The target was the Obg domain of the GTPase Obg from Hahella chejuensis.

Target sequence: MKFVDEATIYVEAGKGGNGCLSFRREKYVPKGGPDGGDGGDGGSVILEADESINTLIDYRYTRKFKAANGESGRGGNCTGASGADLVLKVPVGTTIIDTDIDEVLGDLVEVGQQIKVAQGGFHGLGNTRYKSSVNQAPRQTKPGQPGESRNIRLELKVL

Starting binder sequence: ALRRLRRRAVRAARRAARARGRSGGAAERFYEEIALRVLMQRYREMRRQGWTVEDIGEVYEDPRMRGVFIRAAERLLRKIERRAERAARRAARQ

The two are predicted to dock like this:
Amino acid sequence: MKFVDEATIYVEAGKGGNGCLSFRREKYVPKGGPDGGDGGDGGSVILEADESINTLIDYRYTRKFKAANGESGRGGNCTGASGADLVLKVPVGTTIIDTDIDEVLGDLVEVGQQIKVAQGGFHGLGNTRYKSSVNQAPRQTKPGQPGESRNIRLELKVL
Amino acid sequence: ALRRLRRRAVRAARRAARARGRSGGAAERFYEEIALRVLMQRYREMRRQGWTVEDIGEVYEDPRMRGVFIRAAERLLRKIERRAERAARRAARQ
Repeated sequence: MKFVDEATIYVEAGKGGNGCLSFRREKYVPKGGPDGGDGGDGGSVILEADESINTLIDYRYTRKFKAANGESGRGGNCTGASGADLVLKVPVGTTIIDTDIDEVLGDLVEVGQQIKVAQGGFHGLGNTRYKSSVNQAPRQTKPGQPGESRNIRLELKVL
Repeated sequence: ALRRLRRRAVRAARRAARARGRSGGAAERFYEEIALRVLMQRYREMRRQGWTVEDIGEVYEDPRMRGVFIRAAERLLRKIERRAERAARRAARQ
């Protein structure tokens, strides 16, 4: 009987989107007020138990996974879209281990159960955030922040 | 603002240390030191990107980001422990 089916993978959540530098165009105003929107958060990496998956073999061939980055903010106070989460399907009964700290993150024991294994990065800030009485046309923005990355080990408990 | 971030880091490290049975004395202080080291590394990087102290504070109001920070500190601790273990094994072979 096969004792343990296992794979070690690298997961990386998406970067947050950058904030936008933008100004409204207003008639007879040399500088319109700021209207740059924030970026979206980066997507997270999530493991999900799926009853149609019976082995971890595919994770031995593809071992690096990255969730989508958040989109940059836009003018018109438009927040960038958040990056889509990356859902990785694993067999029911899979144990997830953070190999960097030797800690069990959880067991996926029910169909459809999910565990987030990498958190998406925080969104950047658009120039709208910096409007003040003394700075009516700020040119300051902030970039999105990197997503979390982890090395994890997947272990399938077999009969 | 930076002092407030530091206090939060220390409190989070103490909470994490207690949850792992490493409360009190030298063990708790070491957890705090590692947490502060990680905070300062991240803080300096964000400052290079132009983030203000106040806006960095807002990032760490998000519980998700505090979680990432704590996990980063634990990874550094484990890395230090593994390095020490390898050095001990090497010395034992010599």

All structures and binding outcomes described here were computed predictions, and none was measured experimentally.

The first candidate carried R78V in helix 4 of the binder, where the arginine lay against target I101 and formed a salt bridge with target D102. The predicted effect was neutral, and the starting sequence remained the working design. Valine kept the I101 contact without the salt bridge, suggesting that this charge pair was dispensable.

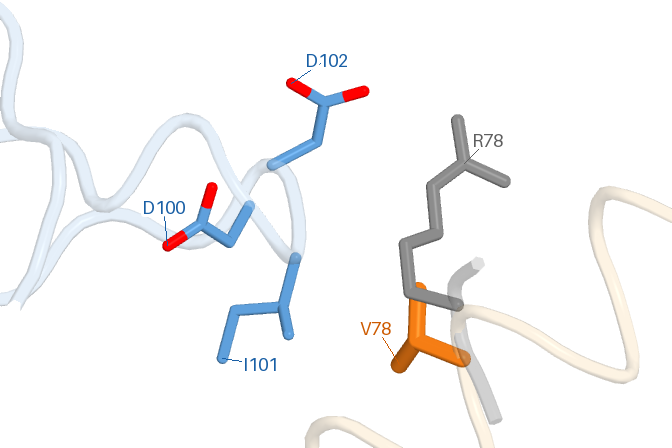
R78V near target D100, I101 and D102, with the old side chain in gray, the new one in orange and target residues in blue. Dashes in these pictures mark polar contacts in a single prediction; some don't hold up in repeat predictions, and the text doesn't count them.

W51Y replaced a binder loop tryptophan that rested against target F122, L125, K142, P143 and Q145. The candidate underperformed in silico and was set aside. It could not be placed on the target with confidence, so its contacts were uncertain, but the smaller ring may have covered this largely nonpolar patch less well.

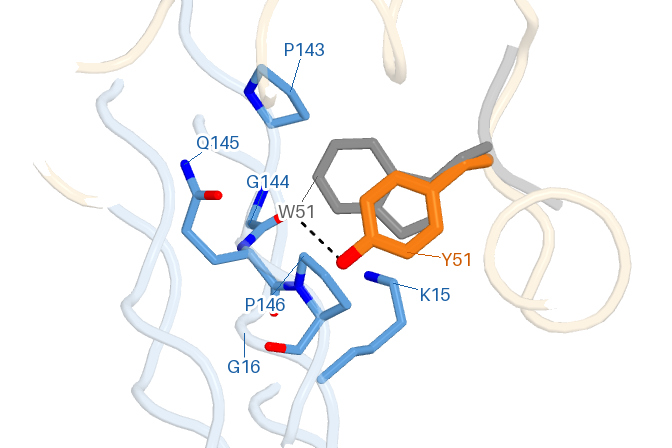
W51Y, with the old binder superimposed on the new pose, near target K15, G16 and P143 to P146.

In helix 2, Q49V removed a glutamine that touched target P143 and hydrogen-bonded to target Q145. Predicted binding was essentially unchanged, and the substitution was not kept. Valine still met P143, so the lost hydrogen bond probably contributed little.

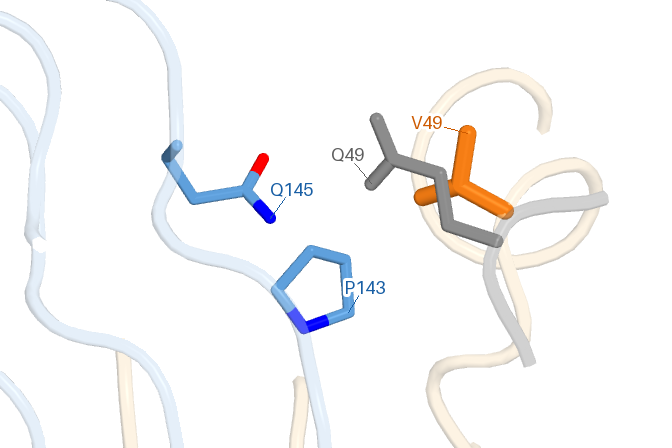
Q49V beside target P143 and Q145.

The next candidate, E74L, changed a helix 4 glutamate that sat close to the like-charged target E103. It was predicted to strengthen binding and became the working design. Leucine settled against target I101, and binder R78 gained packing against target D102. The benefit plausibly came from relieving charge repulsion, adding a hydrophobic contact, or both.

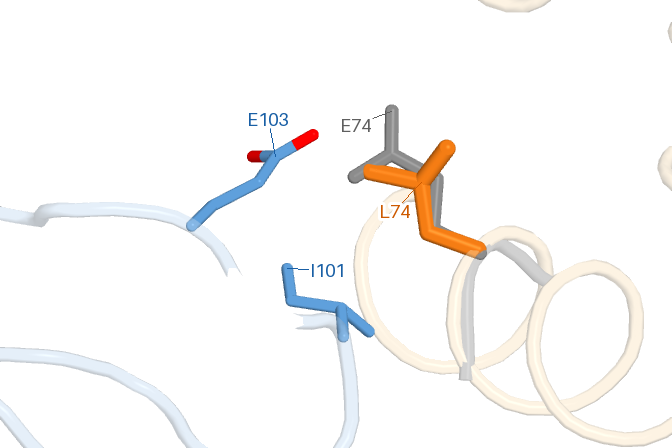
E74L beside target I101 and E103.

R78D reversed the charge of the arginine that now lay against target I101 and D102 and paired with the latter. The predicted effect was strongly negative, and arginine was retained. No reliable binding arrangement emerged. Since valine had been tolerated here, the likely cause was repulsion between the new carboxylate and the acidic target residues D100, D102 and E103, more than loss of the salt bridge.

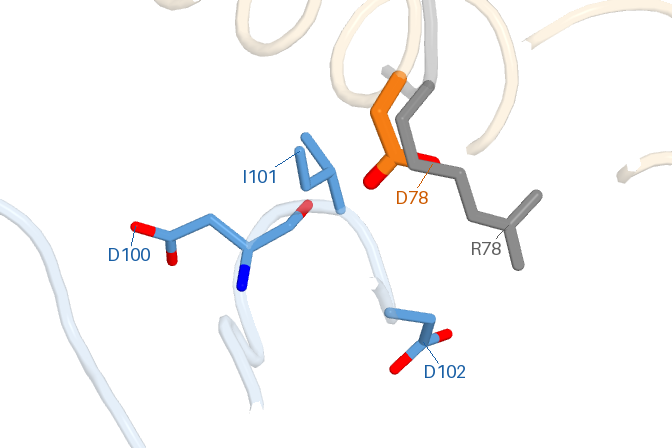
R78D near target D100, I101 and D102.

V68W put tryptophan in place of a helix 4 valine nestled against target Q119 and E148. This candidate underperformed the working design by a wide margin in silico and was dropped. Its position on the target was uncertain, although a bulky indole may simply not have fitted the space that valine occupied.

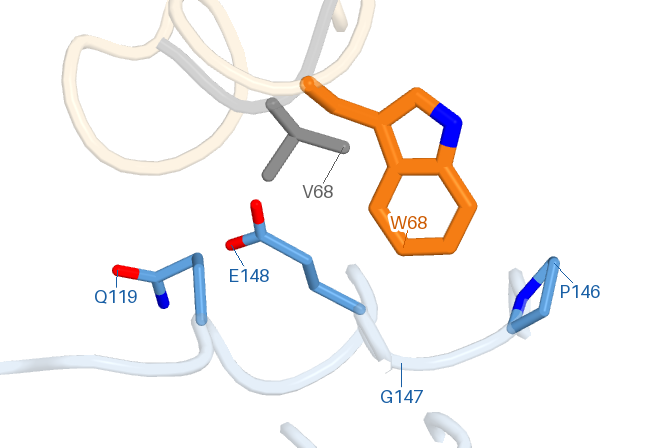
V68W near target Q119, P146, G147 and E148.

Also in helix 4, R64Q replaced an arginine that formed a salt bridge with target D41 and leaned on target Q119. The substitution was predicted to weaken binding and was not adopted. Glutamine stayed against Q119 and hydrogen-bonded to it, but the pairing with D41 was gone. A neutral hydrogen bond apparently could not make up for that charge interaction.

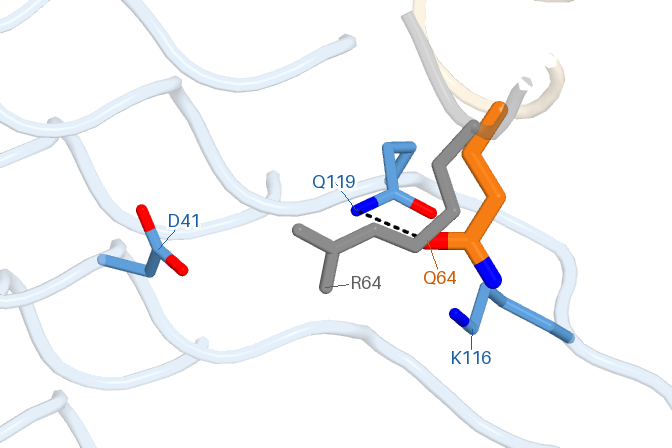
R64Q with target D41, K116 and Q119.

V68P exchanged the valine contacting target Q119 and E148 for proline. The candidate performed about as well as the working design in silico, and valine stayed. Proline touched the same target residues. Although it often disrupts helices, its compact shape seemed acceptable here, consistent with a size limit at this position.

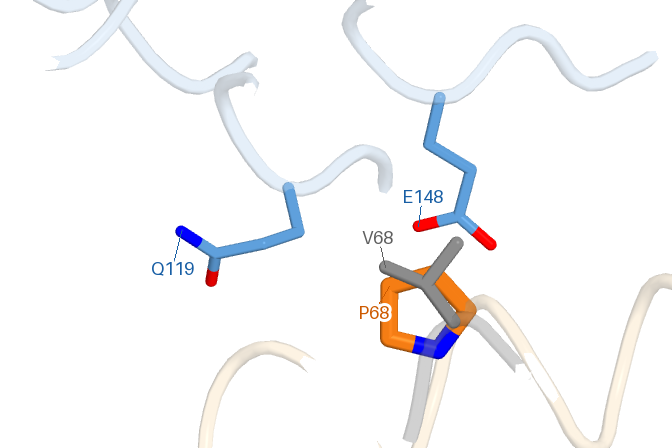
V68P beside target Q119 and E148.

R78Y introduced an aromatic ring where arginine contacted target I101 and formed its salt bridge with target D102. The predicted effect was negative, so the working design stood. Tyrosine lay against I101 and hydrogen-bonded to target E103, while binder L74 lost its contact with I101 and binder R20 its salt bridge with E103. The large ring may have gained its contacts at the expense of other binder residues.

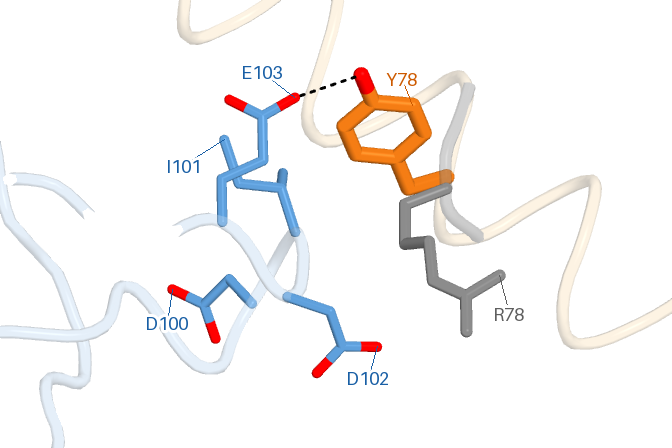
R78Y alongside target D100, I101, D102 and E103.

M65R placed a charge at a helix 4 position where methionine rested on target Q119 and F122. It was predicted to destabilize the complex severely and was discarded. Arginine kept those contacts, paired with target D41 and hydrogen-bonded to the backbone of target G120 and G121. These gains did not explain the outcome. Possible costs included partly burying a charge and crowding binder R64, which already paired with D41 and now lost its contact with Q119.

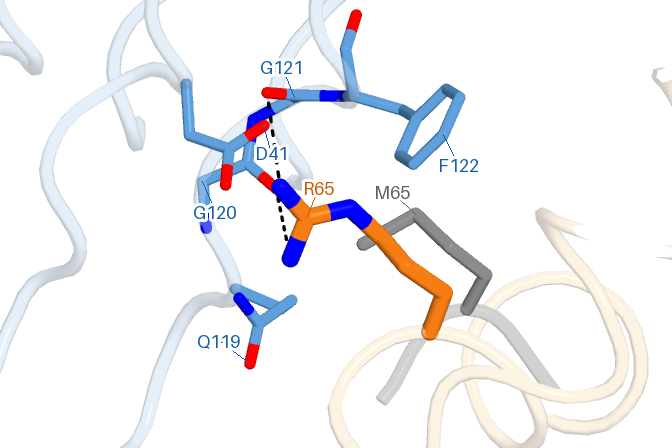
M65R among target D41, Q119, G120, G121 and F122.

With R64Y, tyrosine took the place of the arginine that engaged target D41 and Q119. The candidate underperformed markedly in silico and was not carried forward. The modelled placement was too uncertain for contacts to be assigned. Like glutamine, tyrosine lacked a positive charge for D41, and its rigid ring may have been harder to accommodate as well.

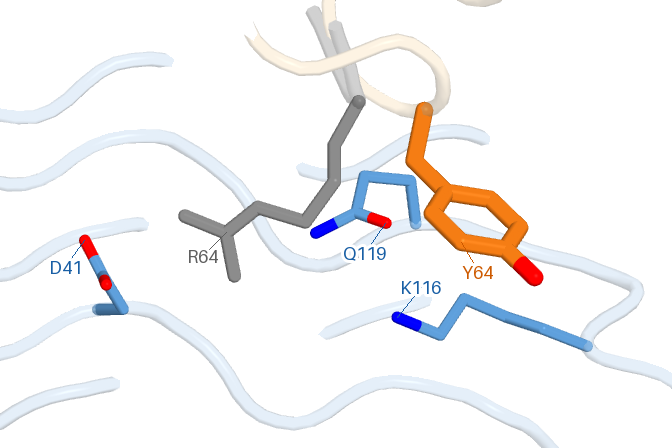
R64Y near target D41, K116 and Q119.

W51Y was then tested in the design containing L74, where the tryptophan touched target F122, L125, K142 and Q145. It was predicted to weaken binding, and tryptophan was kept. Tyrosine lay against target K142, P143 and Q145, with hydrogen bonds to Q145 and the P143 backbone, but reached neither F122 nor L125. The added polar contacts seemed a poor exchange for that hydrophobic packing.

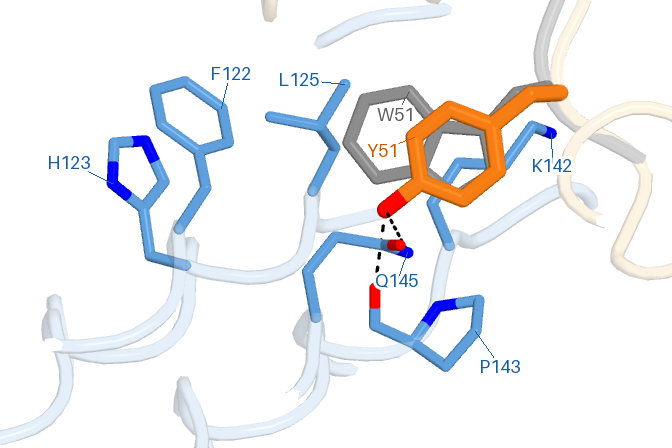
W51Y among target F122, H123, L125, K142, P143 and Q145.

R78H substituted histidine for the arginine that touched target I101 and paired with target D102. There was no appreciable predicted effect, and the working design was left as it was. Histidine hydrogen-bonded to D102, while binder R82 lost its links to D102 and the backbone of target T99. As with valine, the result suggested that a modestly sized side chain could serve here without a full positive charge.

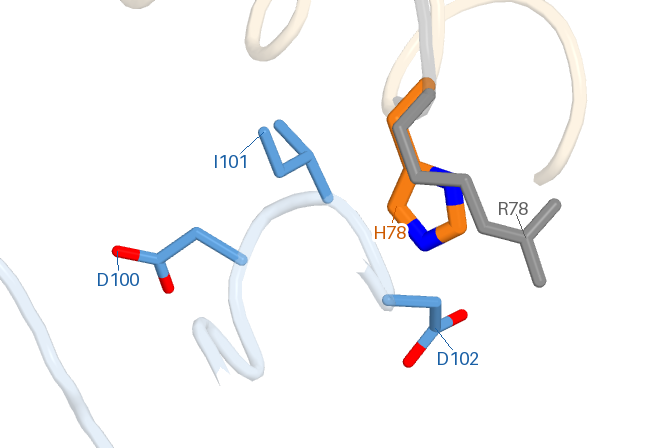
R78H near target D100, I101 and D102.

In helix 3, D55E lengthened an acidic side chain that touched target L125 and hydrogen-bonded to target Y130. The candidate slightly outperformed the working design in silico and replaced it. Glutamate preserved those interactions, packed against Y130 and formed a salt bridge with target K142. Its extra methylene group probably brought the carboxylate within reach of the lysine.

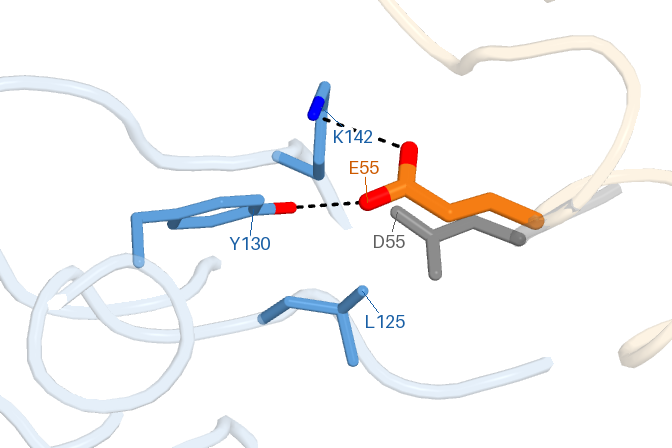
D55E with target L125, Y130 and K142.

On this background, M65R again replaced the methionine lying against target Q119 and F122. The predicted effect was negative, and methionine remained. Arginine once more reached target D41 and the backbone of target G120 and G121, but binder R64 lost its contact with Q119, and the salt bridges from binder E55 to target K142 and from binder R20 to target E103 disappeared. An arginine beside R64 may have disturbed the interface more than its own bonds could repay.

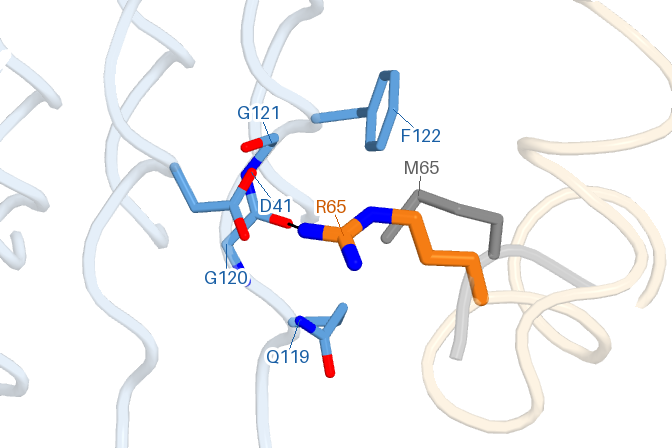
M65R with target D41, Q119, G120, G121 and F122.

R78Y was also revisited with E55 present, replacing an arginine that touched target I101 and paired with target D102. It was predicted to destabilize the complex and was not retained. Tyrosine contacted I101 and hydrogen-bonded to its backbone, while binder R82 lost its salt bridge with D102 and binder R20 its own with target E103. Each of those losses had also occurred in a neutral candidate, so the bulk of the ring may have mattered too.

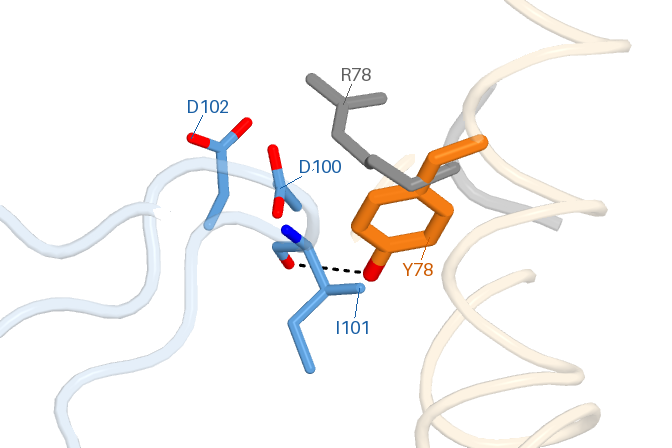
R78Y beside target D100, I101 and D102.

R42I replaced a helix 2 arginine that hydrogen-bonded to target Q145. The predicted effect was slightly positive, and this candidate became the working design. Isoleucine made no consistent contact with the target. Elsewhere, binder R71 gained packing against target E148, while binder M65 lost contact with target Q119 and binder V68 with E148. These shifts offered no clear explanation for the gain.

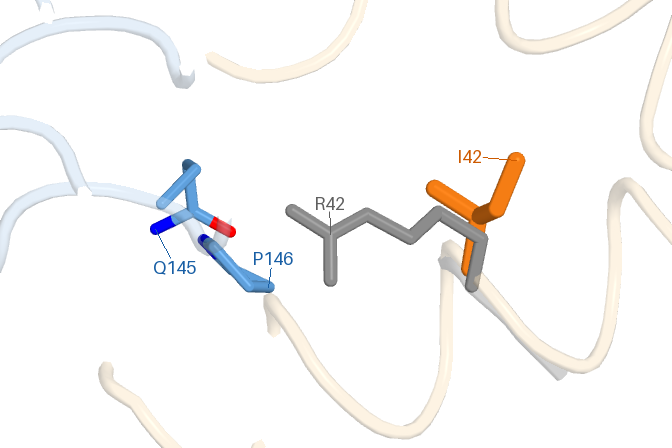
R42I near target Q145 and P146.

The best design overall combined E74L, D55E and R42I. It far outperformed the starting design in silico, and its interface was predicted with moderate confidence.

Final binder sequence: ALRRLRRRAVRAARRAARARGRSGGAAERFYEEIALRVLMQIYREMRRQGWTVEEIGEVYEDPRMRGVFIRAALRLLRKIERRAERAARRAARQ

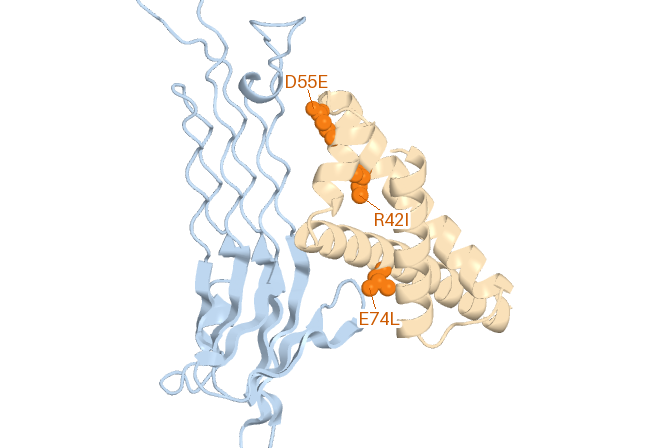
The final complex, with the target in pale blue, the binder in pale orange and the side chains changed by R42I, D55E and E74L as orange spheres.

Taken together, the predictions favored a binder that covered the hydrophobic patch around target F122 and L125 and matched the nearby charges. Binder W51 spanned that patch, supported by binder V59 and M65 on F122, and neither tyrosine at position 51 nor arginine at position 65 served as well despite new hydrogen bonds. Arginine was preferred over glutamine or tyrosine at binder position 64, facing target D41, and glutamate was slightly preferred over aspartate at position 55, facing target Y130 and K142. Binder position 68, against target Q119, accepted compact valine or proline but not tryptophan.

Along the acidic target stretch from D100 to E103, the predictions favored leucine at binder position 74 to meet target I101, and disfavored acidic side chains at binder positions 74 and 78. Position 78 tolerated arginine, valine or histidine, whereas tyrosine was best avoided. The hydrogen bonds from binder positions 42 and 49 to target Q145 each appeared dispensable, with isoleucine slightly favored at 42. In general, the computed results favored well-fitted nonpolar packing and compatible charges over additional polar bonds alone.